Designing a minibinder against plant glutamate synthase

The target was ferredoxin-dependent glutamate synthase, a nitrogen-assimilation enzyme of flowering plants; the sequence used may represent just one domain.

Target sequence: MTSIPWGLLNEWASKEGLPSLEKSSTGIGMVFLPKDEIFKDEAKAVITKTFKNEGVEVLGWRPVPVNTNVVGYYAKETMPNIQQVLVKVPKEENADDIERELYICRKLVEKASKSEVWQDELYFVLCQIKL

Its site was a largely nonpolar stretch of strands bordered by loops and helices. The starting binder, 90 residues long, met it with an N-terminal loop and two helices.

Starting binder: DHFYVFVAVGPGSNAGKLLAMKLLVALWKEAKAKGDKDNALLYKLFAEAFRQQVVKDFEEEAKERGEPGKFTKDQQKLLDDFDKLIAQMN

Folding the sequences together gives this model.
């Protein structure tokens, strides 16, 4: 269930000056960020800090271009900023422990975001796919 | 051998979750129309994983209510809507 496009991701890593991604410790998330640039940066900072505190390194962010004609459901003014976040997870002994850690990371970001004015504008989609 | 794809639901309503899934499916459709097989695959993986994570969240909420394995009507409706949307990514 994991036909991951490593060529695409390693091209991105090369452009960012990163070494080739380790398949056993790399994760990717889909993040729907606030449209406001200041709130977007605050949301990214909350995500990065929270992950780092849990031992998950944010490697970088990959923009997802959005054609409003294609998505069609929302006015241009309400469209979120969509980016993918790439992370390096700690090498753990089994996938269940990694899945639990990433679940905890997500819940901690949700908790840290609850007091923010932009909490209802942050939609982030991160998961682990079982291998 | 392993790749970890993260799909998380931010602080938001079931309406927000539905929006995120609709956007994933729309992105998949655009990538398919452009012949962008790699991004189409990623968006499909994200959509499938998003559903799994929402189910896990709803299971935890059911346990917290003392009703393990029982979803509310609104939760089941959202998952049904997810399934209809995911089915479009054939």
């Amino acid at each position: 269930m994991t036909s991951i496009p490593w060529g695409l991701l390693n091209e991105w890593a090369s452009k960012e000056g990163l070494p080739s991604l380790e398949k056993s410790s790399t994760g990717i998330g889909m993040v729907f960020l606030p449209k406001d640039e200041i709130f977007k940066d605050e949301a990214k900072a909350v995500i990065t800090k929270t992950f780092k505190n849990e031992g998950v390194e944010v490697l970088g962010w990959r923009p997802v271009p959005v054609n409003t004609n294609v998505v069609g459901y929302y006015a241009k003014e309400t469209m979120p900023n969509i980016q993918q976040v790439l992370v390096k997870v700690p090498k753990e002994e089994n996938a269940d422990d990694i899945e639990r850690e990433l679940y905890i990371c997500r819940k901690l970001v949700e908790k840290a975001s609850k007091s923010e004015v932009w909490q209802d504008e942050l939609y982030f989609v991160l998961c682990q796919i079982k291998l | 051998d392993h790749f970890y794809v993260f799909v998380a639901v931010g602080p938001g309503s079931n309406a927000g979750k539905l929006l995120a899934m609709k956007l994933l499916v729309a992105l998949w459709k655009e990538a398919k129309a452009k012949g962008d097989k790699d991004n189409a695959l990623l968006y499909k993986l994200f959509a499938e994983a998003f559903r799994q994570q929402v189910v896990k969240d709803f299971e935890e909420e059911a346990k917290e209510r003392g009703e393990p394995g029982k979803f509310t009507k609104d939760q089941q409706k959202l998952l049904d809507d997810f399934d209809k949307l995911i089915a479009q990514m054939n």

All structures and changes in binding described here were computed, not measured. Each variant was built on and compared with the working design, meaning the best so far. Swapped residues belong to the binder, and the partners they touch belong to the target.

1. F6->I and L24->Y changed a loop residue lying against target I28, V89 and L102, and a first-helix residue against M30 and F32. The variant was predicted to be less able to bind. I6 traded some partners, losing V89 and gaining F51, while Y24 added V125. Binder A20 lost target F32, so the tyrosine may have crowded its neighbors.

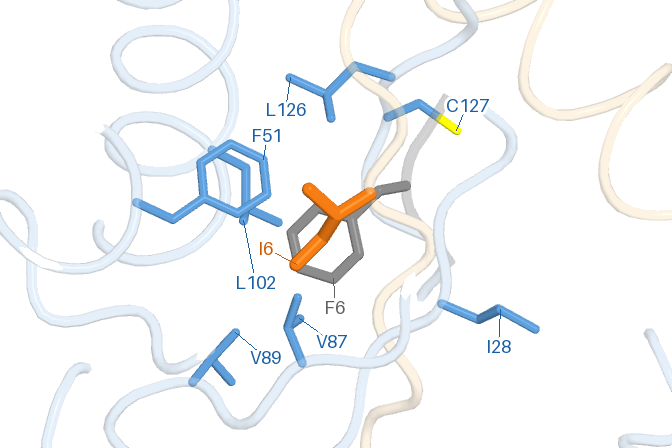
F6->I among target I28, F51, V87 and L102, with the old side chain gray, the new one orange and target residues blue. These views use one predicted model apiece and draw its polar contacts as dashes; some don't hold up in repeat predictions, and the text doesn't count them.

2. V7->Y and L42->R replaced a valine lying along target V125 to C127 and a second-helix leucine against P5. Relative to the working design, the pair was expected to bind far worse. No reliable pose emerged, so blaming added bulk or charge at these nonpolar contacts would be a guess.

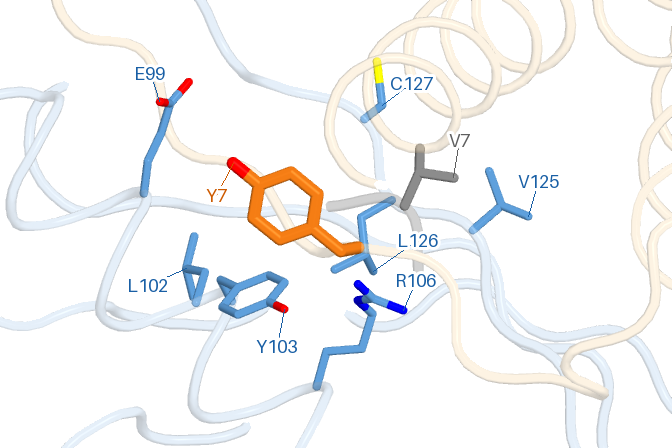
V7->Y near target R106, V125, L126 and C127.

3. K17->D, L45->S, F46->Y and D57->Q came together. K17 had grazed target Y123, L45 had touched I129, F46 had rested on I28 to M30 and Q84, and D57 had formed salt bridges with R106 and K107. The swaps pushed predicted binding sharply downward. Y46 added a hydrogen bond to Q84, but D17 and S45 made only glancing contact and Q57 held nothing steadily. Losing both charge pairing and nonpolar packing was a plausible cause.

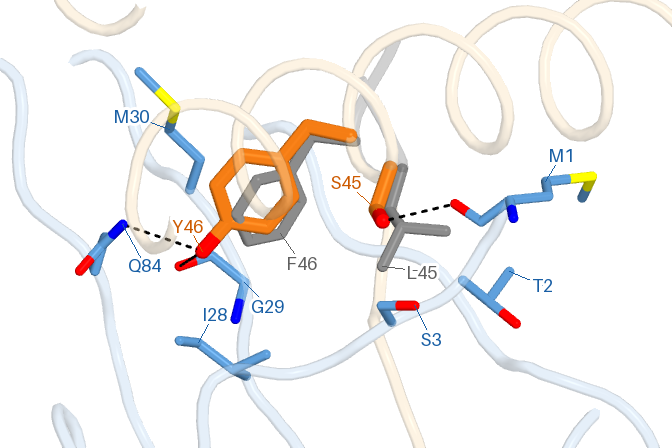
F46->Y and L45->S with target T2, S3, I28, M30 and Q84.

4. Y4->P, V7->P, G10->P and P11->M rewrote the binder's loop. Y4, V7 and G10 had made backbone hydrogen bonds with target T26 and I28, L126, and F124 respectively; P11 had touched E110 and Q119. With these swaps, modelled binding went up, and this became the working design. The pose shifted: P10 met target D120, while M11 bonded to its backbone and packed against F32, E121 and Y123. Binder F3 moved to target V66 and V71. Proline lacks a backbone NH, which may have discouraged the old strand pairing, although no single swap could be credited.

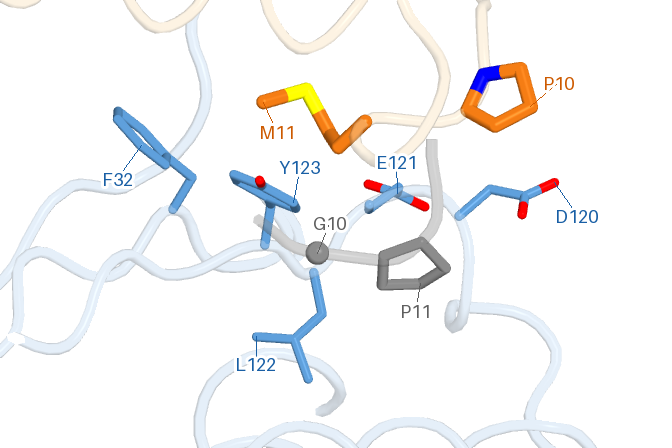
P11->M and G10->P near target F32, D120 and Y123, with the old binder laid onto the new pose.

5. D38->S shortened a second-helix residue touching target P5 and L8. Its predicted affinity came out about even, and the swap was not kept. Serine still reached L8, suggesting that the acid group contributed little.

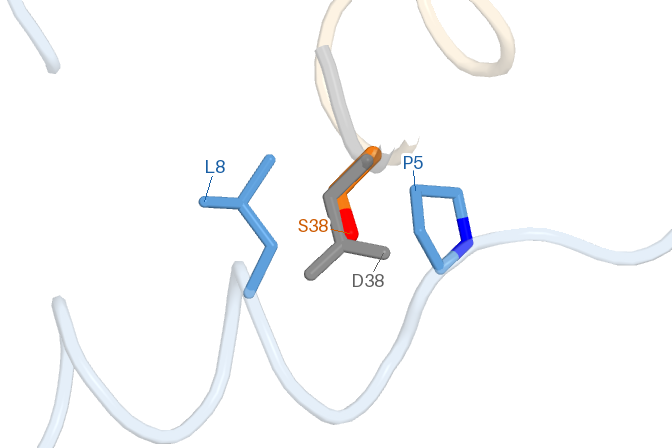
D38->S beside target P5 and L8.

6. L45->F enlarged a second-helix residue that by now touched target I4. The variant was predicted to bind better and was carried forward. F45 spanned M1, T2, I4 and C127, and binder E48 gained target M1. The broad ring probably helped by gathering the target's N-terminus against the helix.

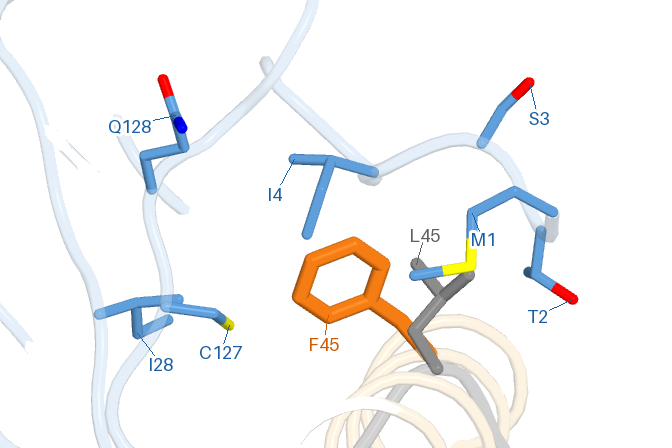
L45->F with target M1, T2, I4 and C127.

7. A20->V and F50->M altered one residue in each helix, the first against target F32 and the second against Y123 and V125. This pair was expected to bind better and joined the working design. V20 reached Y123 as well as F32, while M50 kept the same partners. Binder L24 and F46 gained target F32 and V125 respectively, suggesting that the helices had settled more snugly.

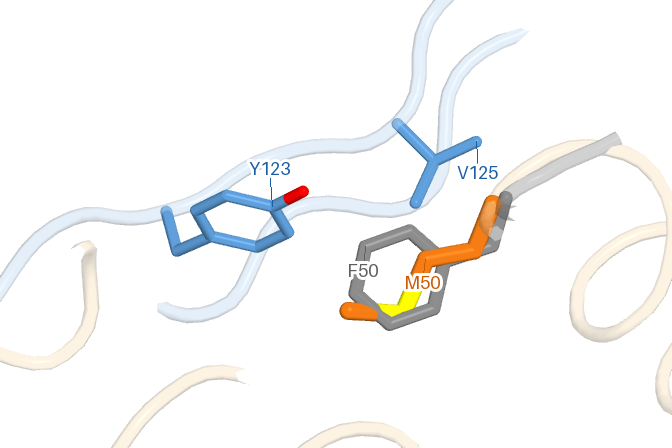
F50->M against target Y123 and V125.

8. M50->F restored phenylalanine where methionine lay on target Y123 and V125. On its own, this pushed predicted binding downward, so M50 stayed. The partners were unchanged and explained little, though binder V5 lost target Y74. A flexible nonpolar chain may have fitted here more easily than a rigid ring.

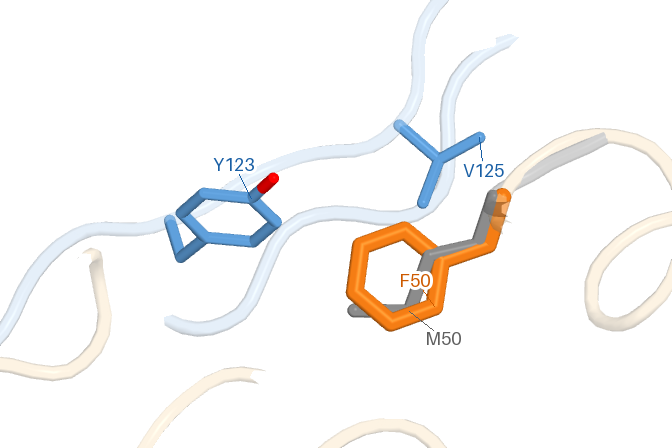
M50->F beside target Y123 and V125.

9. E60->A trimmed a second-helix residue resting on target Y103. With the swap applied, computed binding stayed roughly flat, and E60 remained. Alanine only brushed Y103, so this contact probably carried little weight.

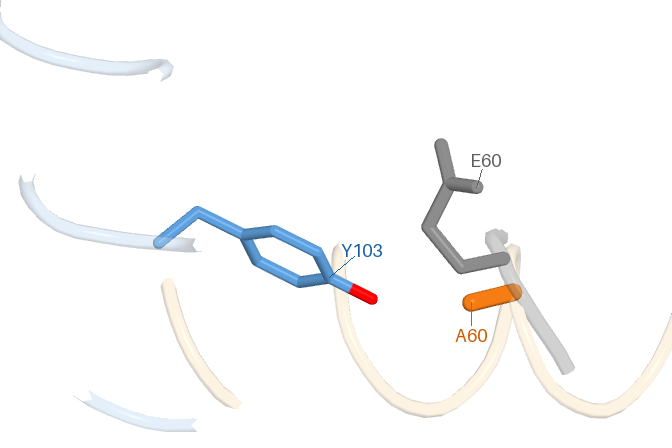
E60->A beside target Y103.

10. E30->K, F45->L, M50->D and Q53->R were combined. E30 had hydrogen-bonded to the target's N67 backbone, F45 had covered the N-terminus, and M50 had lain on Y123 and V125. Q53 had bonded to R106, Y123 and the backbone of F124 and L126. Predicted affinity came out far behind. R53 lost those bonds and brought positive charge close to R106, while D50 bonded to Y123 but set an acid against nonpolar V125. L45 kept only I4, and K30 merely touched V70. Any of these could have contributed.

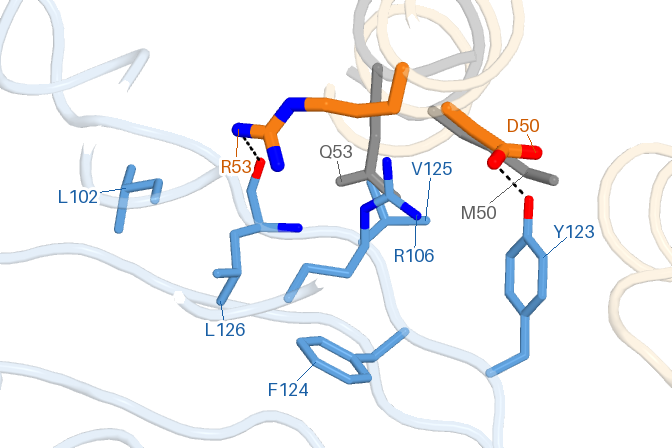
Q53->R and M50->D near target R106, Y123 and V125.

11. G12->E, K17->F, F45->N and A49->E changed residues that grazed target Y123 (G12), rested on it (K17), covered the N-terminus (F45) and touched C127 (A49). The variant was predicted to be about as able to bind and was not adopted. E12 and F17 both packed on Y123, though E12 neared the like-charged E110. N45 and E49 touched M1 and hydrogen-bonded to the backbone of S3 and M1 respectively. Polar contacts with the terminus may have compensated for the missing ring.

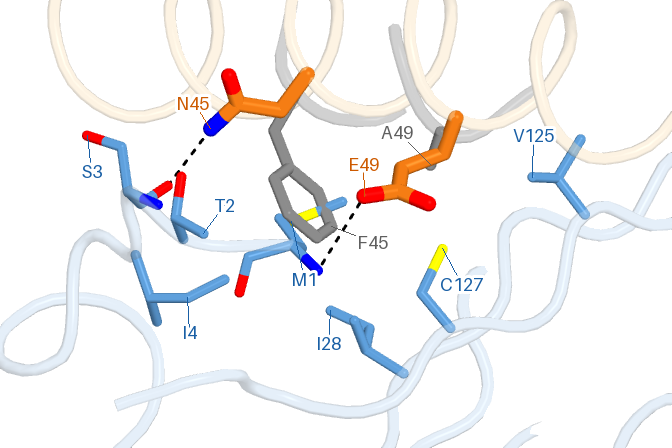
F45->N and A49->E with target M1, S3 and C127.

12. L27->G, E48->N, A49->L and Q53->H involved both helices. L27 had touched target V64, E48 had held M1 and T2, A49 had met C127, and Q53 had bonded around R106. Against the working design, this variant was expected to bind far worse. G27 and N48 had no lasting partners, and H53 retained only the L126 backbone bond. L49 added V125, apparently too little to make up for those losses. Glycine may also have weakened the first helix.

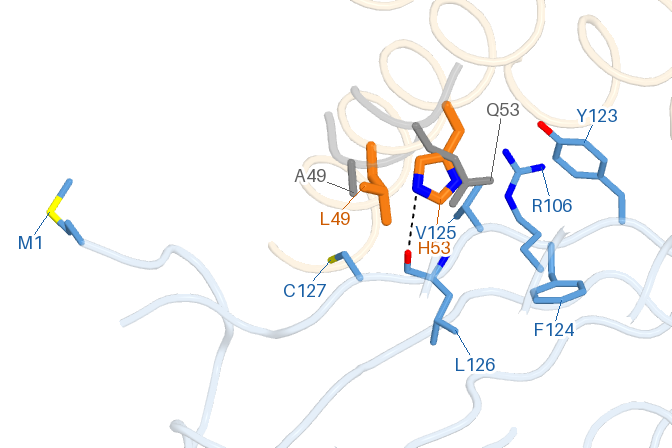
Q53->H and A49->L near target R106, V125, L126 and C127.

13. L42->A shrank a second-helix residue lying on target P5. The swap moved predicted binding essentially nowhere and was dropped. A42 only skimmed I4 and P5, but binder L41 picked up P5 and F45 reached I28, perhaps covering the loss.

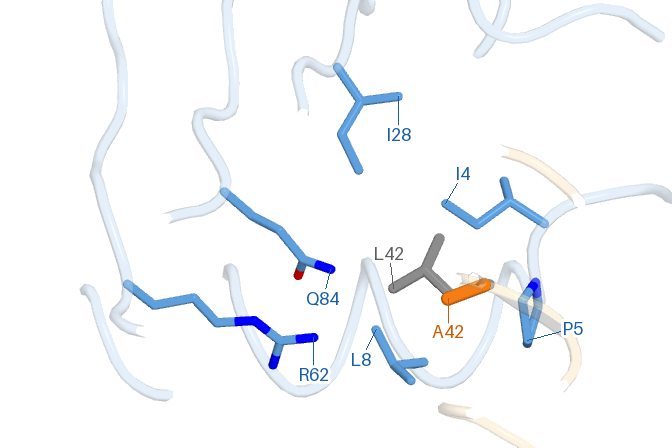
L42->A near target I4 and P5.

14. P4->R and K17->N replaced a loop proline grazing target A75 and a lysine resting on Y123. With both applied, modelled binding went down. R4 gained a backbone bond to A75, but binder F3 lost target V66, binder V5 lost Y74 and A75, and N17 scarcely reached Y123. The new bonding apparently did not repay the lost packing.

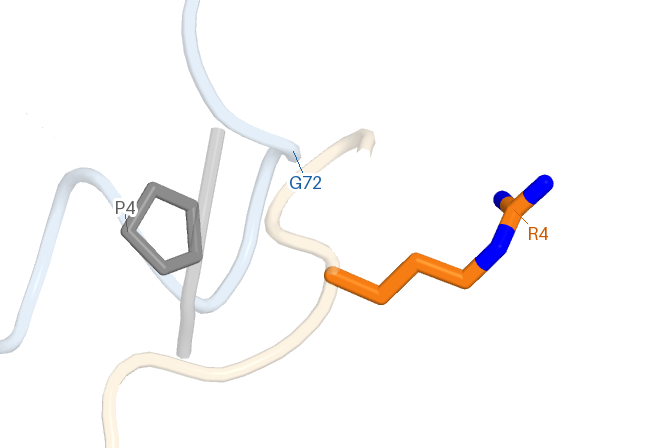
P4->R near target G72, with the old binder laid onto the new pose.

15. L23->I and M50->F changed a first-helix leucine nestled among target F32, M79, P80 and I82, and the methionine on Y123 and V125. Predicted affinity came out behind. I23 kept only F32 and M79, perhaps because isoleucine branches closer to the backbone. F50 kept its partners but had already been unfavorable alone, leaving the cost of I23 uncertain.

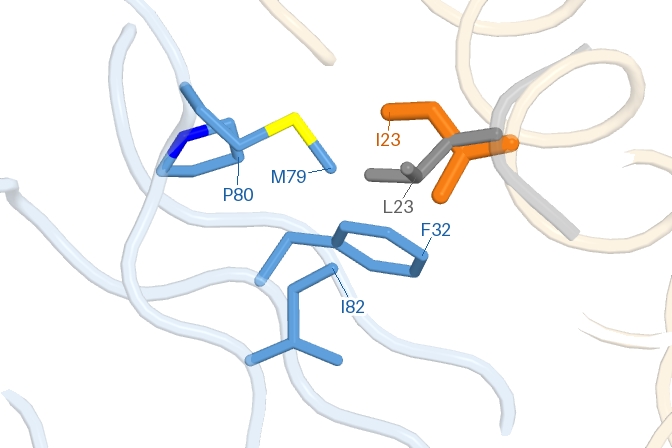
L23->I among target F32, M79, P80 and I82.

16. P4->Y, P10->F, K17->A and M50->F altered the prolines near target A75 and D120, along with the lysine and methionine on Y123. The variant was predicted to be much less able to bind. Y4 bonded to the A75 backbone, F10 and A17 made only faint contact, and binder M11 lost target F32. Removing the prolines may have unsettled the loop, adding to the cost of F50.

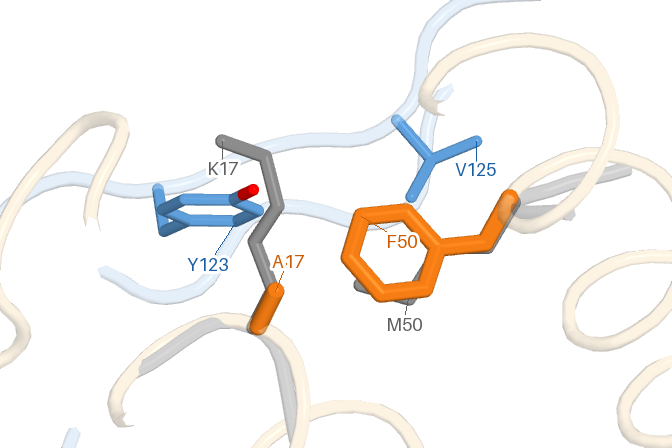
M50->F and K17->A with target Y123 and V125.

17. P10->Y, E30->S, F46->L and M50->W replaced residues touching target D120, N67, the strand patch around M30, and Y123 with V125, respectively. Relative to the working design, far weaker binding was expected. Y10 moved to K114, S30 only brushed V70, L46 kept just M30, and W50 traded Y123 for R106. Shrinking one central side chain while enlarging another probably spoiled the fit, though neither was tested alone.

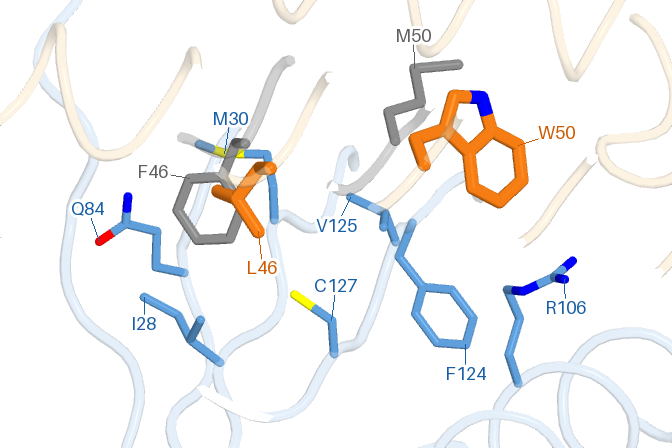
F46->L and M50->W with target I28, M30, R106 and V125.

18. L24->Y and Y43->R changed two residues sharing target M30, with L24 also on F32 and Y43 on V64. Together they pushed predicted binding downward. Y24 kept its partners, but R43 exchanged its packing for a hydrogen bond to the P65 backbone, and binder L27 lost target V64. Poorer coverage of this nonpolar patch was a likely reason.

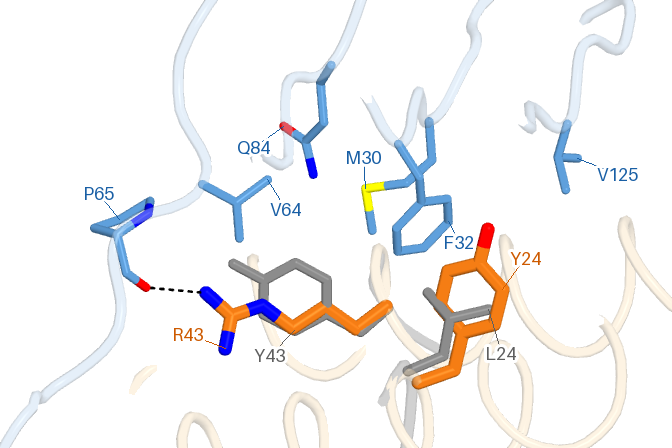
L24->Y and Y43->R near target M30, F32, V64 and P65.

The best design overall was variant 7, carrying Y4->P, V7->P, G10->P, P11->M, A20->V, L45->F and F50->M. It was predicted to bind far better than the starting binder, with a confidently modelled interface.

Final binder: DHFPVFPAVPMGSNAGKLLVMKLLVALWKEAKAKGDKDNALLYKFFAEAMRQQVVKDFEEEAKERGEPGKFTKDQQKLLDDFDKLIAQMN

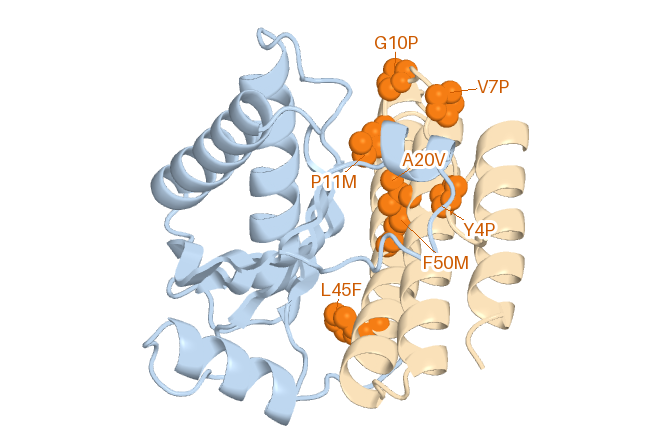
The final complex, with the target pale blue, the binder pale orange and side chains that differ from the start as orange spheres.

The predictions favored nonpolar coverage of the target's strands. Binder M11, V20, L23 and L24 surrounded target F32, while Y43 and F46 covered M30 and L27 met V64. The clearest single-swap preferences were methionine over phenylalanine at binder position 50, against target Y123 and V125, and phenylalanine over leucine at 45, against the target's N-terminus. The proline-rich loop was favored as a set.

Among polar contacts, the predictions favored keeping binder Q53 for hydrogen bonding around target R106, acidic D57 opposite R106 and K107, and E48 beside T2, although this evidence came from combined swaps. Binder positions 38, 42 and 60 tolerated smaller side chains. The changes to avoid, as modelled, were rings or an acid at 50, positive charge facing target R106, probably tyrosine at 24, and trading established nonpolar packing on the strands for an isolated hydrogen bond.